# Minibinder variants against an isochorismatase-like protein

The target was an isochorismatase-like domain-containing protein from Pseudomonadota.

Target sequence: MSTFALVPKQTALLVMHYQTDIMALFPSVAPALLSNTRALCDAARAKGVSVYFAKFHFSPGYPEVSPLNKNGQGVKQLGLFVEDRISPELGRQPDESIIIAHRASVFYGTDLQVRLSAKGIDTLIMVGVASTGVMLSSIAHASDADYRLFTVKDCCYDPDPIVHEHLFATAFESRTTVLSLADALSLLE

Starting binder sequence: MREIVEEHIEFLRRMLARAGSEEAEILAAHIEEAYRAYRENPKITPRLMLKILLIFYRLIARHPEAGDPEESLRKAEEIEESLR

All structures and effects on binding came from computation rather than experiment.

Step 1. Ile52→Val + His63→Tyr underperformed the starting design in silico and was dropped. Binder Ile52, on helix 3, had rested against target Leu25 and Pro27, while His63, in a binder loop, had hydrogen-bonded to target Asp160 and touched Ile162. The variant could not be placed reliably on the target, and neither mutation could be blamed alone.

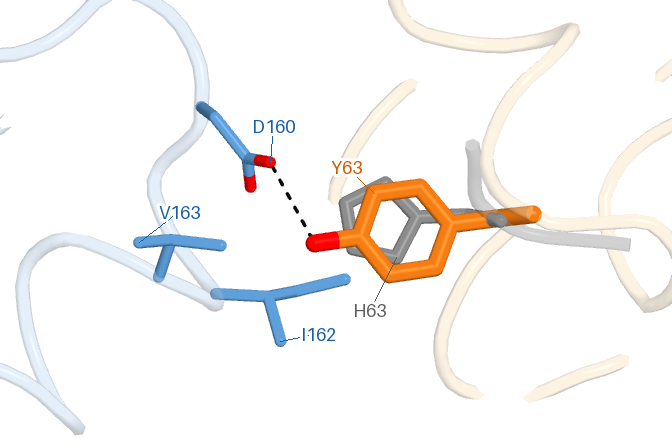
His63→Tyr near target Asp160, Ile162 and Val163, with the old side chain gray, the new one orange and target residues blue. Here and below, any dashes link polar atoms that lie close in one sampled model; the text follows the consensus of the predictions, so the two can differ.

Step 2. Lys51→Met + Leu59→Lys sharply decreased predicted affinity. On binder helix 3, Lys51 had hydrogen-bonded to the backbone of target Leu78, and Leu59 had covered target Pro159 and Asp160. No dependable pose emerged, but methionine cannot donate that bond, and lysine at 59 would bring charge against a proline ring. Either could have contributed.

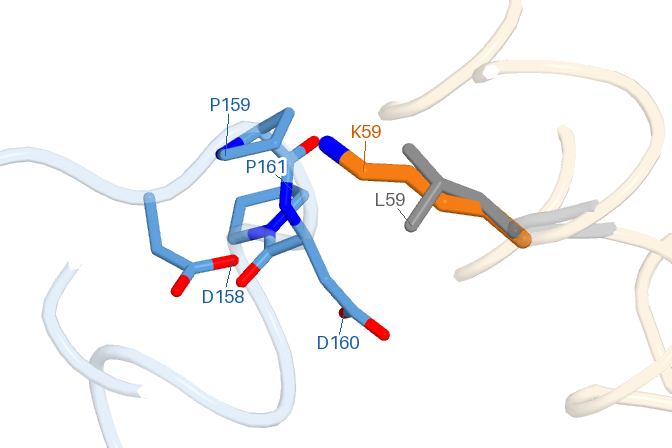
Leu59→Lys overlaid on the earlier design's pose, beside target Asp158 through Pro161.

Step 3. His30→Thr + Leu59→Ile + His63→Phe was predicted to destabilize the complex greatly. The original residues, including His30 on binder helix 2, had together covered target Pro159 through Ile162. Phenylalanine cannot preserve the hydrogen bond to target Asp160, a possible cost, but three mutations and an uncertain pose left the cause open.

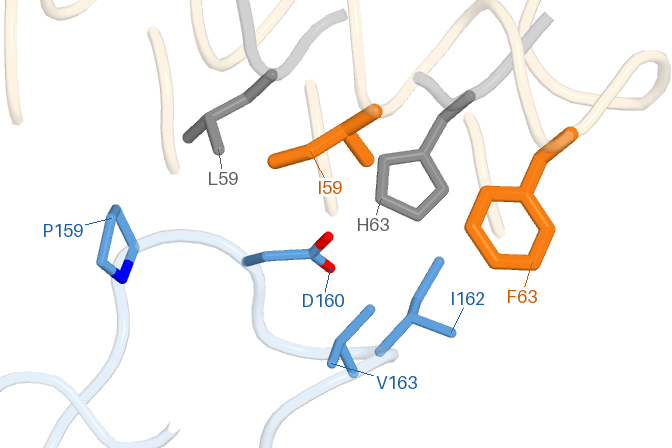
His63→Phe and Leu59→Ile with target Pro159, Asp160, Ile162 and Val163.

Step 4. His30→Asp + Ile52→Phe + His63→Ser underperformed badly in silico, so the starting sequence remained the working design. The new contacts could not be established. Plausible liabilities were an acid near target Pro161, a bulky ring against target Leu25 and Pro27, and a serine too short to reach target Asp160.

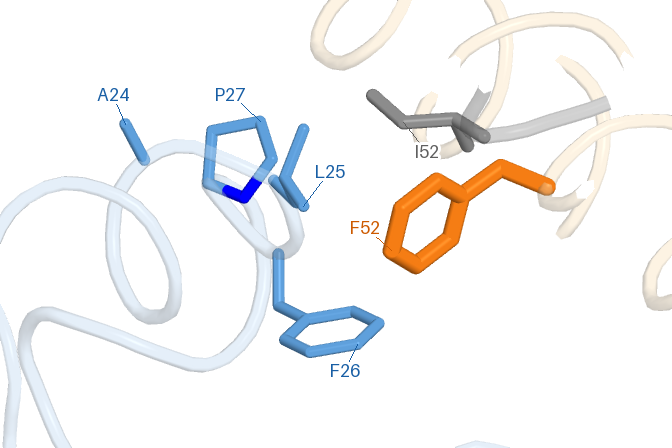
Ile52→Phe beside target Ala24 through Pro27.

Step 5. Leu59→Ile alone greatly increased predicted affinity and was carried forward. Isoleucine met the same target residues as leucine, Pro159 and Asp160, while binder Ile26 and Leu27 gained contact with target Ile162. Branching closer to the backbone may have let helix 2 settle against the target. This pointed to the accompanying mutations, or the combination, as the problem in step 3.

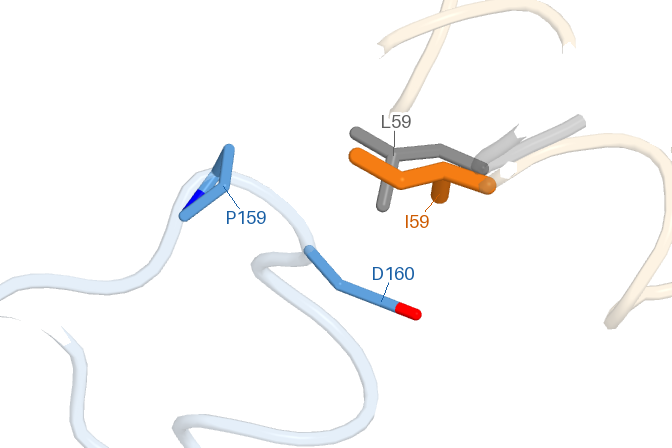
Leu59→Ile against target Pro159 and Asp160.

Step 6. With Ile55→Phe, predicted affinity decreased relative to the new working design. Ile55, on binder helix 3, had bridged target Leu25 and Pro159; phenylalanine kept only Leu25. Binder Leu48 also reached that leucine, apparently without making up for the broken bridge.

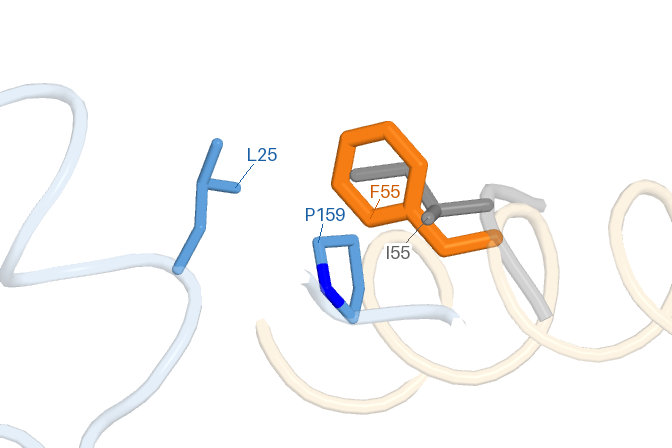
Ile55→Phe with target Leu25 and Pro159.

Step 7. Ile59→Thr left predicted affinity about level and was not adopted. Threonine stayed against target Asp160 but lost Pro159. Since it shares isoleucine's beta branch, shape may have mattered more here than that particular contact.

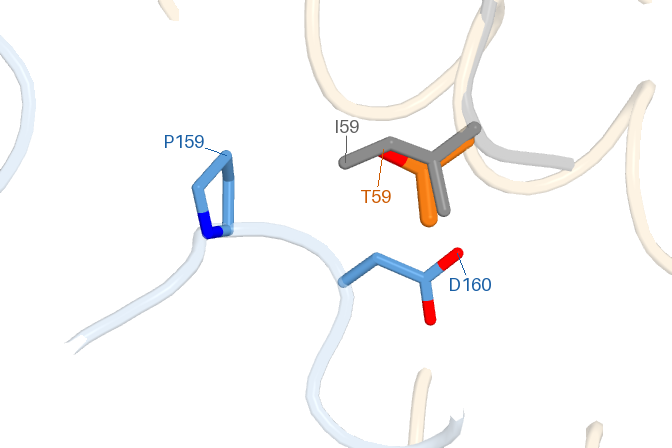
Ile59→Thr beside target Pro159 and Asp160.

Step 8. Ile55→Trp + Phe56→Lys was predicted to destabilize the complex severely. Tryptophan retained target Leu25 but traded Pro159 for target Leu80, while binder position 56 only grazed Pro159 before and after. Binder Leu48 gained target Leu25, and binder Glu80 lost its hydrogen bond to target Gln77. The resemblance to step 6 suggested excess bulk at 55, though the lysine's share was unknown.

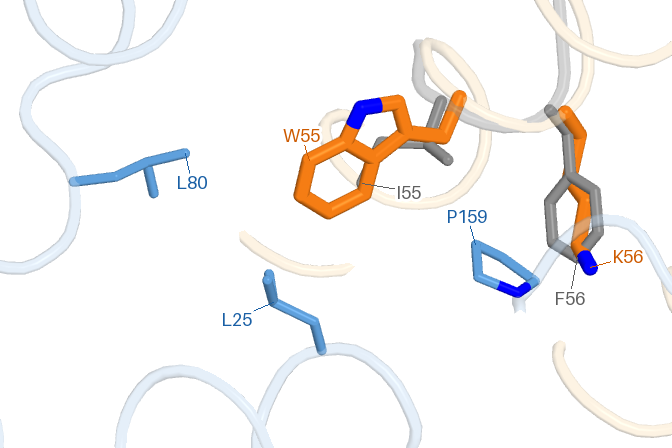
Ile55→Trp and Phe56→Lys with target Leu25, Leu80 and Pro159.

Step 9. Ile59→Met underperformed the working design in silico. Like threonine, methionine kept target Asp160 and lost Pro159, so contacts alone did not explain their different outcomes. A preference for beta branching would fit, with leucine and methionine both trailing isoleucine.

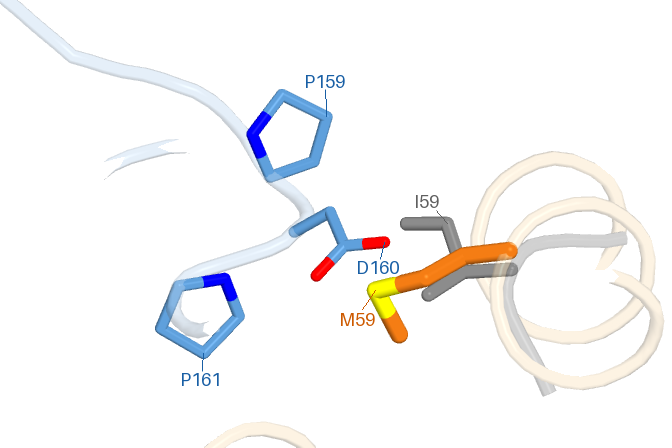
Ile59→Met near target Pro159, Asp160 and Pro161.

Step 10. Ala37→Gly made little difference to predicted affinity, and alanine stayed. On binder helix 2, it had touched target Pro27 and Ser28. Glycine held neither, and binder Ile52 also lost Pro27, suggesting that these contacts contributed little.

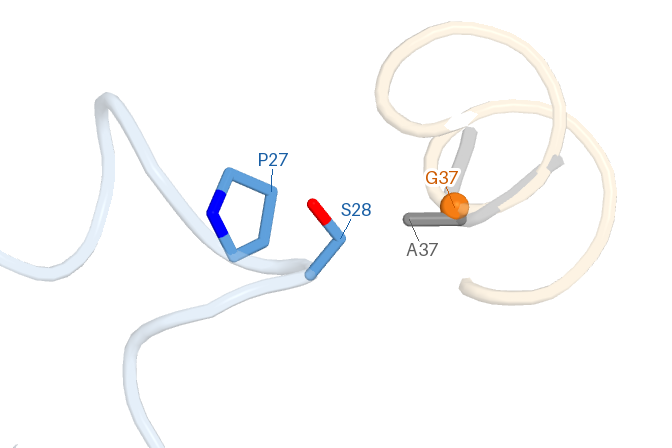
Ala37→Gly beside target Pro27 and Ser28.

Step 11. Glu25→Lys + Leu27→Phe + His63→Tyr was predicted to stabilize the complex, and all three entered the working design. Binder position 25 made no lasting target contact either way. Phe27 kept leucine's contacts with target Pro161 and Ile162, and Tyr63 kept histidine's hydrogen bond to target Asp160 and its packing against Asp160 and Ile162. Larger aromatic side chains may have covered this patch better, but no mutation was isolated. Tyrosine's presence here cast suspicion on Val52 in step 1, although the backgrounds differed.

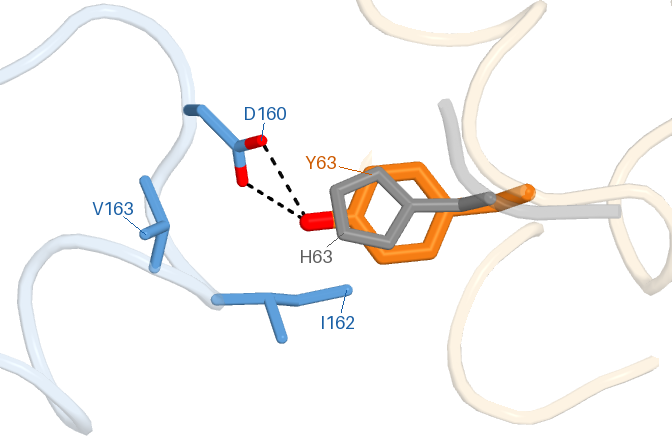
His63→Tyr with target Asp160, Ile162 and Val163.

Step 12. Arg58→Asn roughly matched the working design in silico and was not kept. Arg58, on binder helix 3, had hydrogen-bonded to target Gln77. Asparagine made no persistent contact, and binder Glu80 lost its own bond to Gln77, so both bonds appeared dispensable.

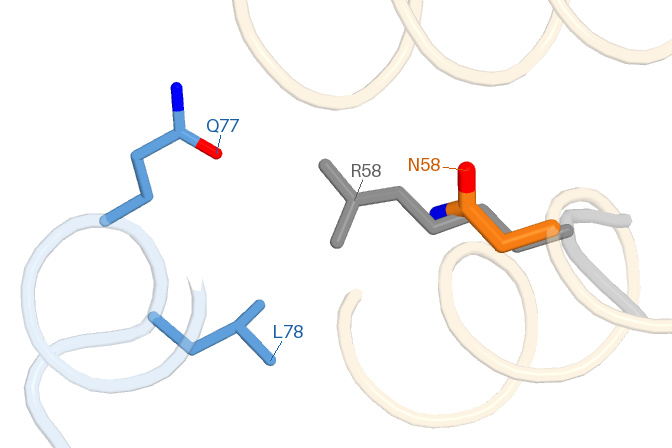
Arg58→Asn near target Gln77 and Leu78.

Step 13. Phe27→Val + Ile55→Val decreased predicted affinity steeply. Binder Val27 no longer reached target Pro161 or Ile162, and Val55 held target Pro159 but lost Leu25. Binder Leu54 also left target Leu78, and both hydrogen bonds to target Gln77 disappeared. Shortening two hydrophobic side chains probably loosened the wider interface, though their effects could not be separated.

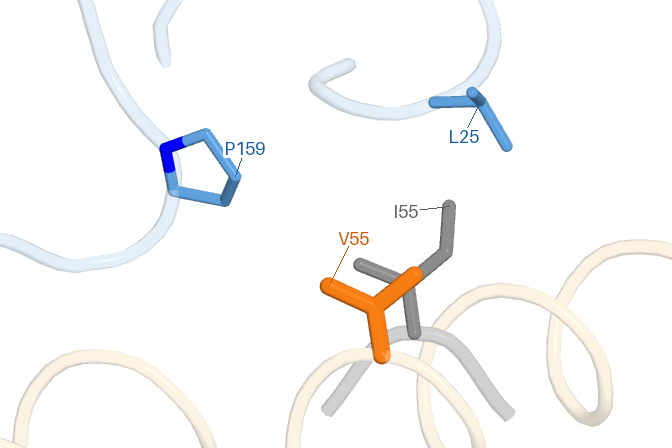
Ile55→Val with target Leu25 and Pro159.

Step 14. Ile59→Asn + Tyr63→Ile underperformed by a wide margin in silico. The replaced residues had covered target Pro159, Asp160 and Ile162, and the variant yielded no trustworthy pose. Asparagine lacks the beta branch, and isoleucine's side chain cannot hydrogen-bond to Asp160; either might have mattered.

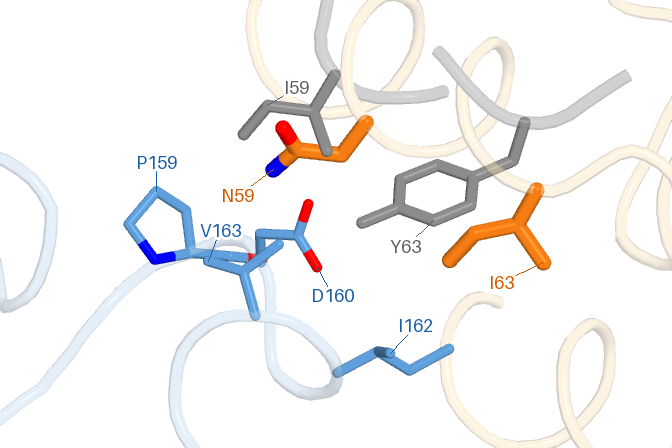
Ile59→Asn and Tyr63→Ile near target Pro159, Asp160, Ile162 and Val163.

Step 15. After Ile44→Asp + Glu80→Tyr, predicted affinity was essentially unchanged, and neither mutation was retained. Binder loop residue Ile44 had leaned on target Pro27, which aspartate only brushed. On binder helix 4, Tyr80 still lay against target Gln77 but lacked glutamate's hydrogen bond. Unless the effects cancelled, both sites seemed tolerant.

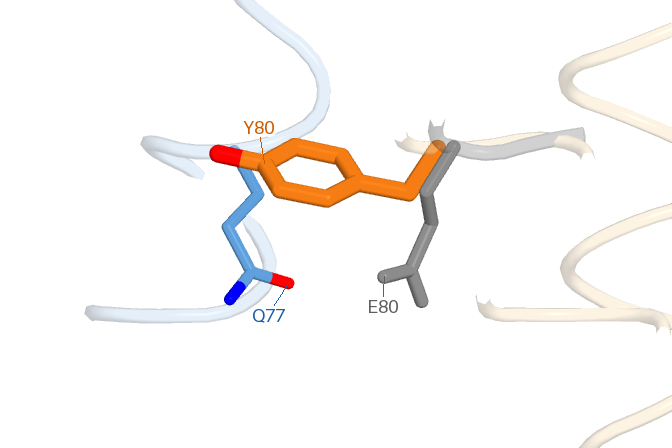
Binder Glu80→Tyr beside target Gln77.

Step 16. His30→Val + Glu33→Asp outperformed the working design in silico and was kept. Binder His30 had rested on target Pro161, which valine scarcely reached, while binder position 33 only skimmed target Ser28 with either acid. These contacts did not explain the gain, and neither mutation was tested alone.

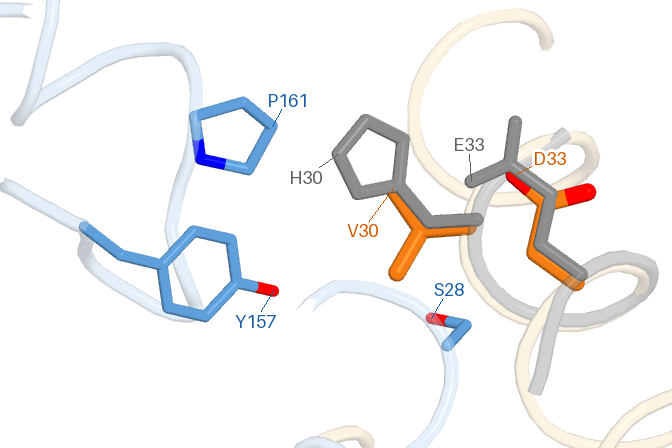
His30→Val and Glu33→Asp with target Ser28, Tyr157 and Pro161.

The best design overall came from step 16 and carried Glu25→Lys + Leu27→Phe + His30→Val + Glu33→Asp + Leu59→Ile + His63→Tyr. It far outperformed the start in silico, with a confidently modelled interface.

Final binder sequence: MREIVEEHIEFLRRMLARAGSEEAKIFAAVIEDAYRAYRENPKITPRLMLKILLIFYRIIARYPEAGDPEESLRKAEEIEESLR

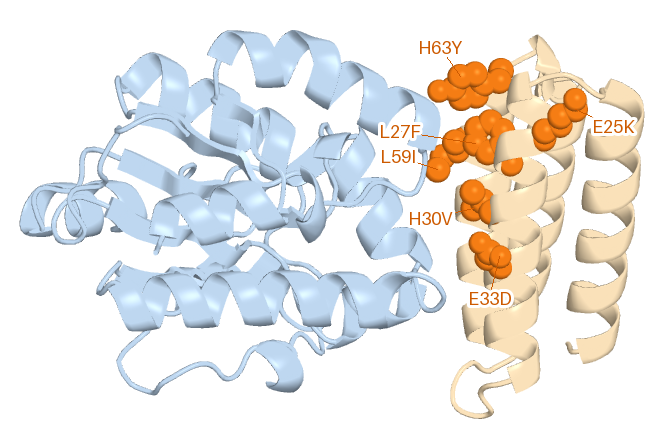
The final complex, with the target pale blue, the binder pale orange and side chains that differ from the start as orange spheres.

The predictions favored close coverage of target Pro159 through Ile162. At binder position 59 they preferred a beta-branched side chain: isoleucine, with threonine about equal. At 55 they favored isoleucine, which spanned target Leu25 and Pro159. The best design also placed Phe27 against target Ile162 and Tyr63, a ring able to donate a hydrogen bond, at target Asp160. Those residues, like Lys25, Val30 and Asp33, were supported only in combinations. Binder Arg62 formed a salt bridge with target Asp160, Lys51 bonded to the backbone of target Leu78, and Ile52 met target Leu25 and Pro27, but their individual worth remained untested.

The predictions disfavored phenylalanine at 55 and leucine or methionine at 59. They also went against combinations that put tryptophan at 55, shortened both 27 and 55, replaced Lys51 or Ile52, or put phenylalanine, serine or isoleucine at 63. Binder positions 37, 44, 58 and 80, facing target Pro27, Ser28 and Gln77, appeared to offer the most freedom.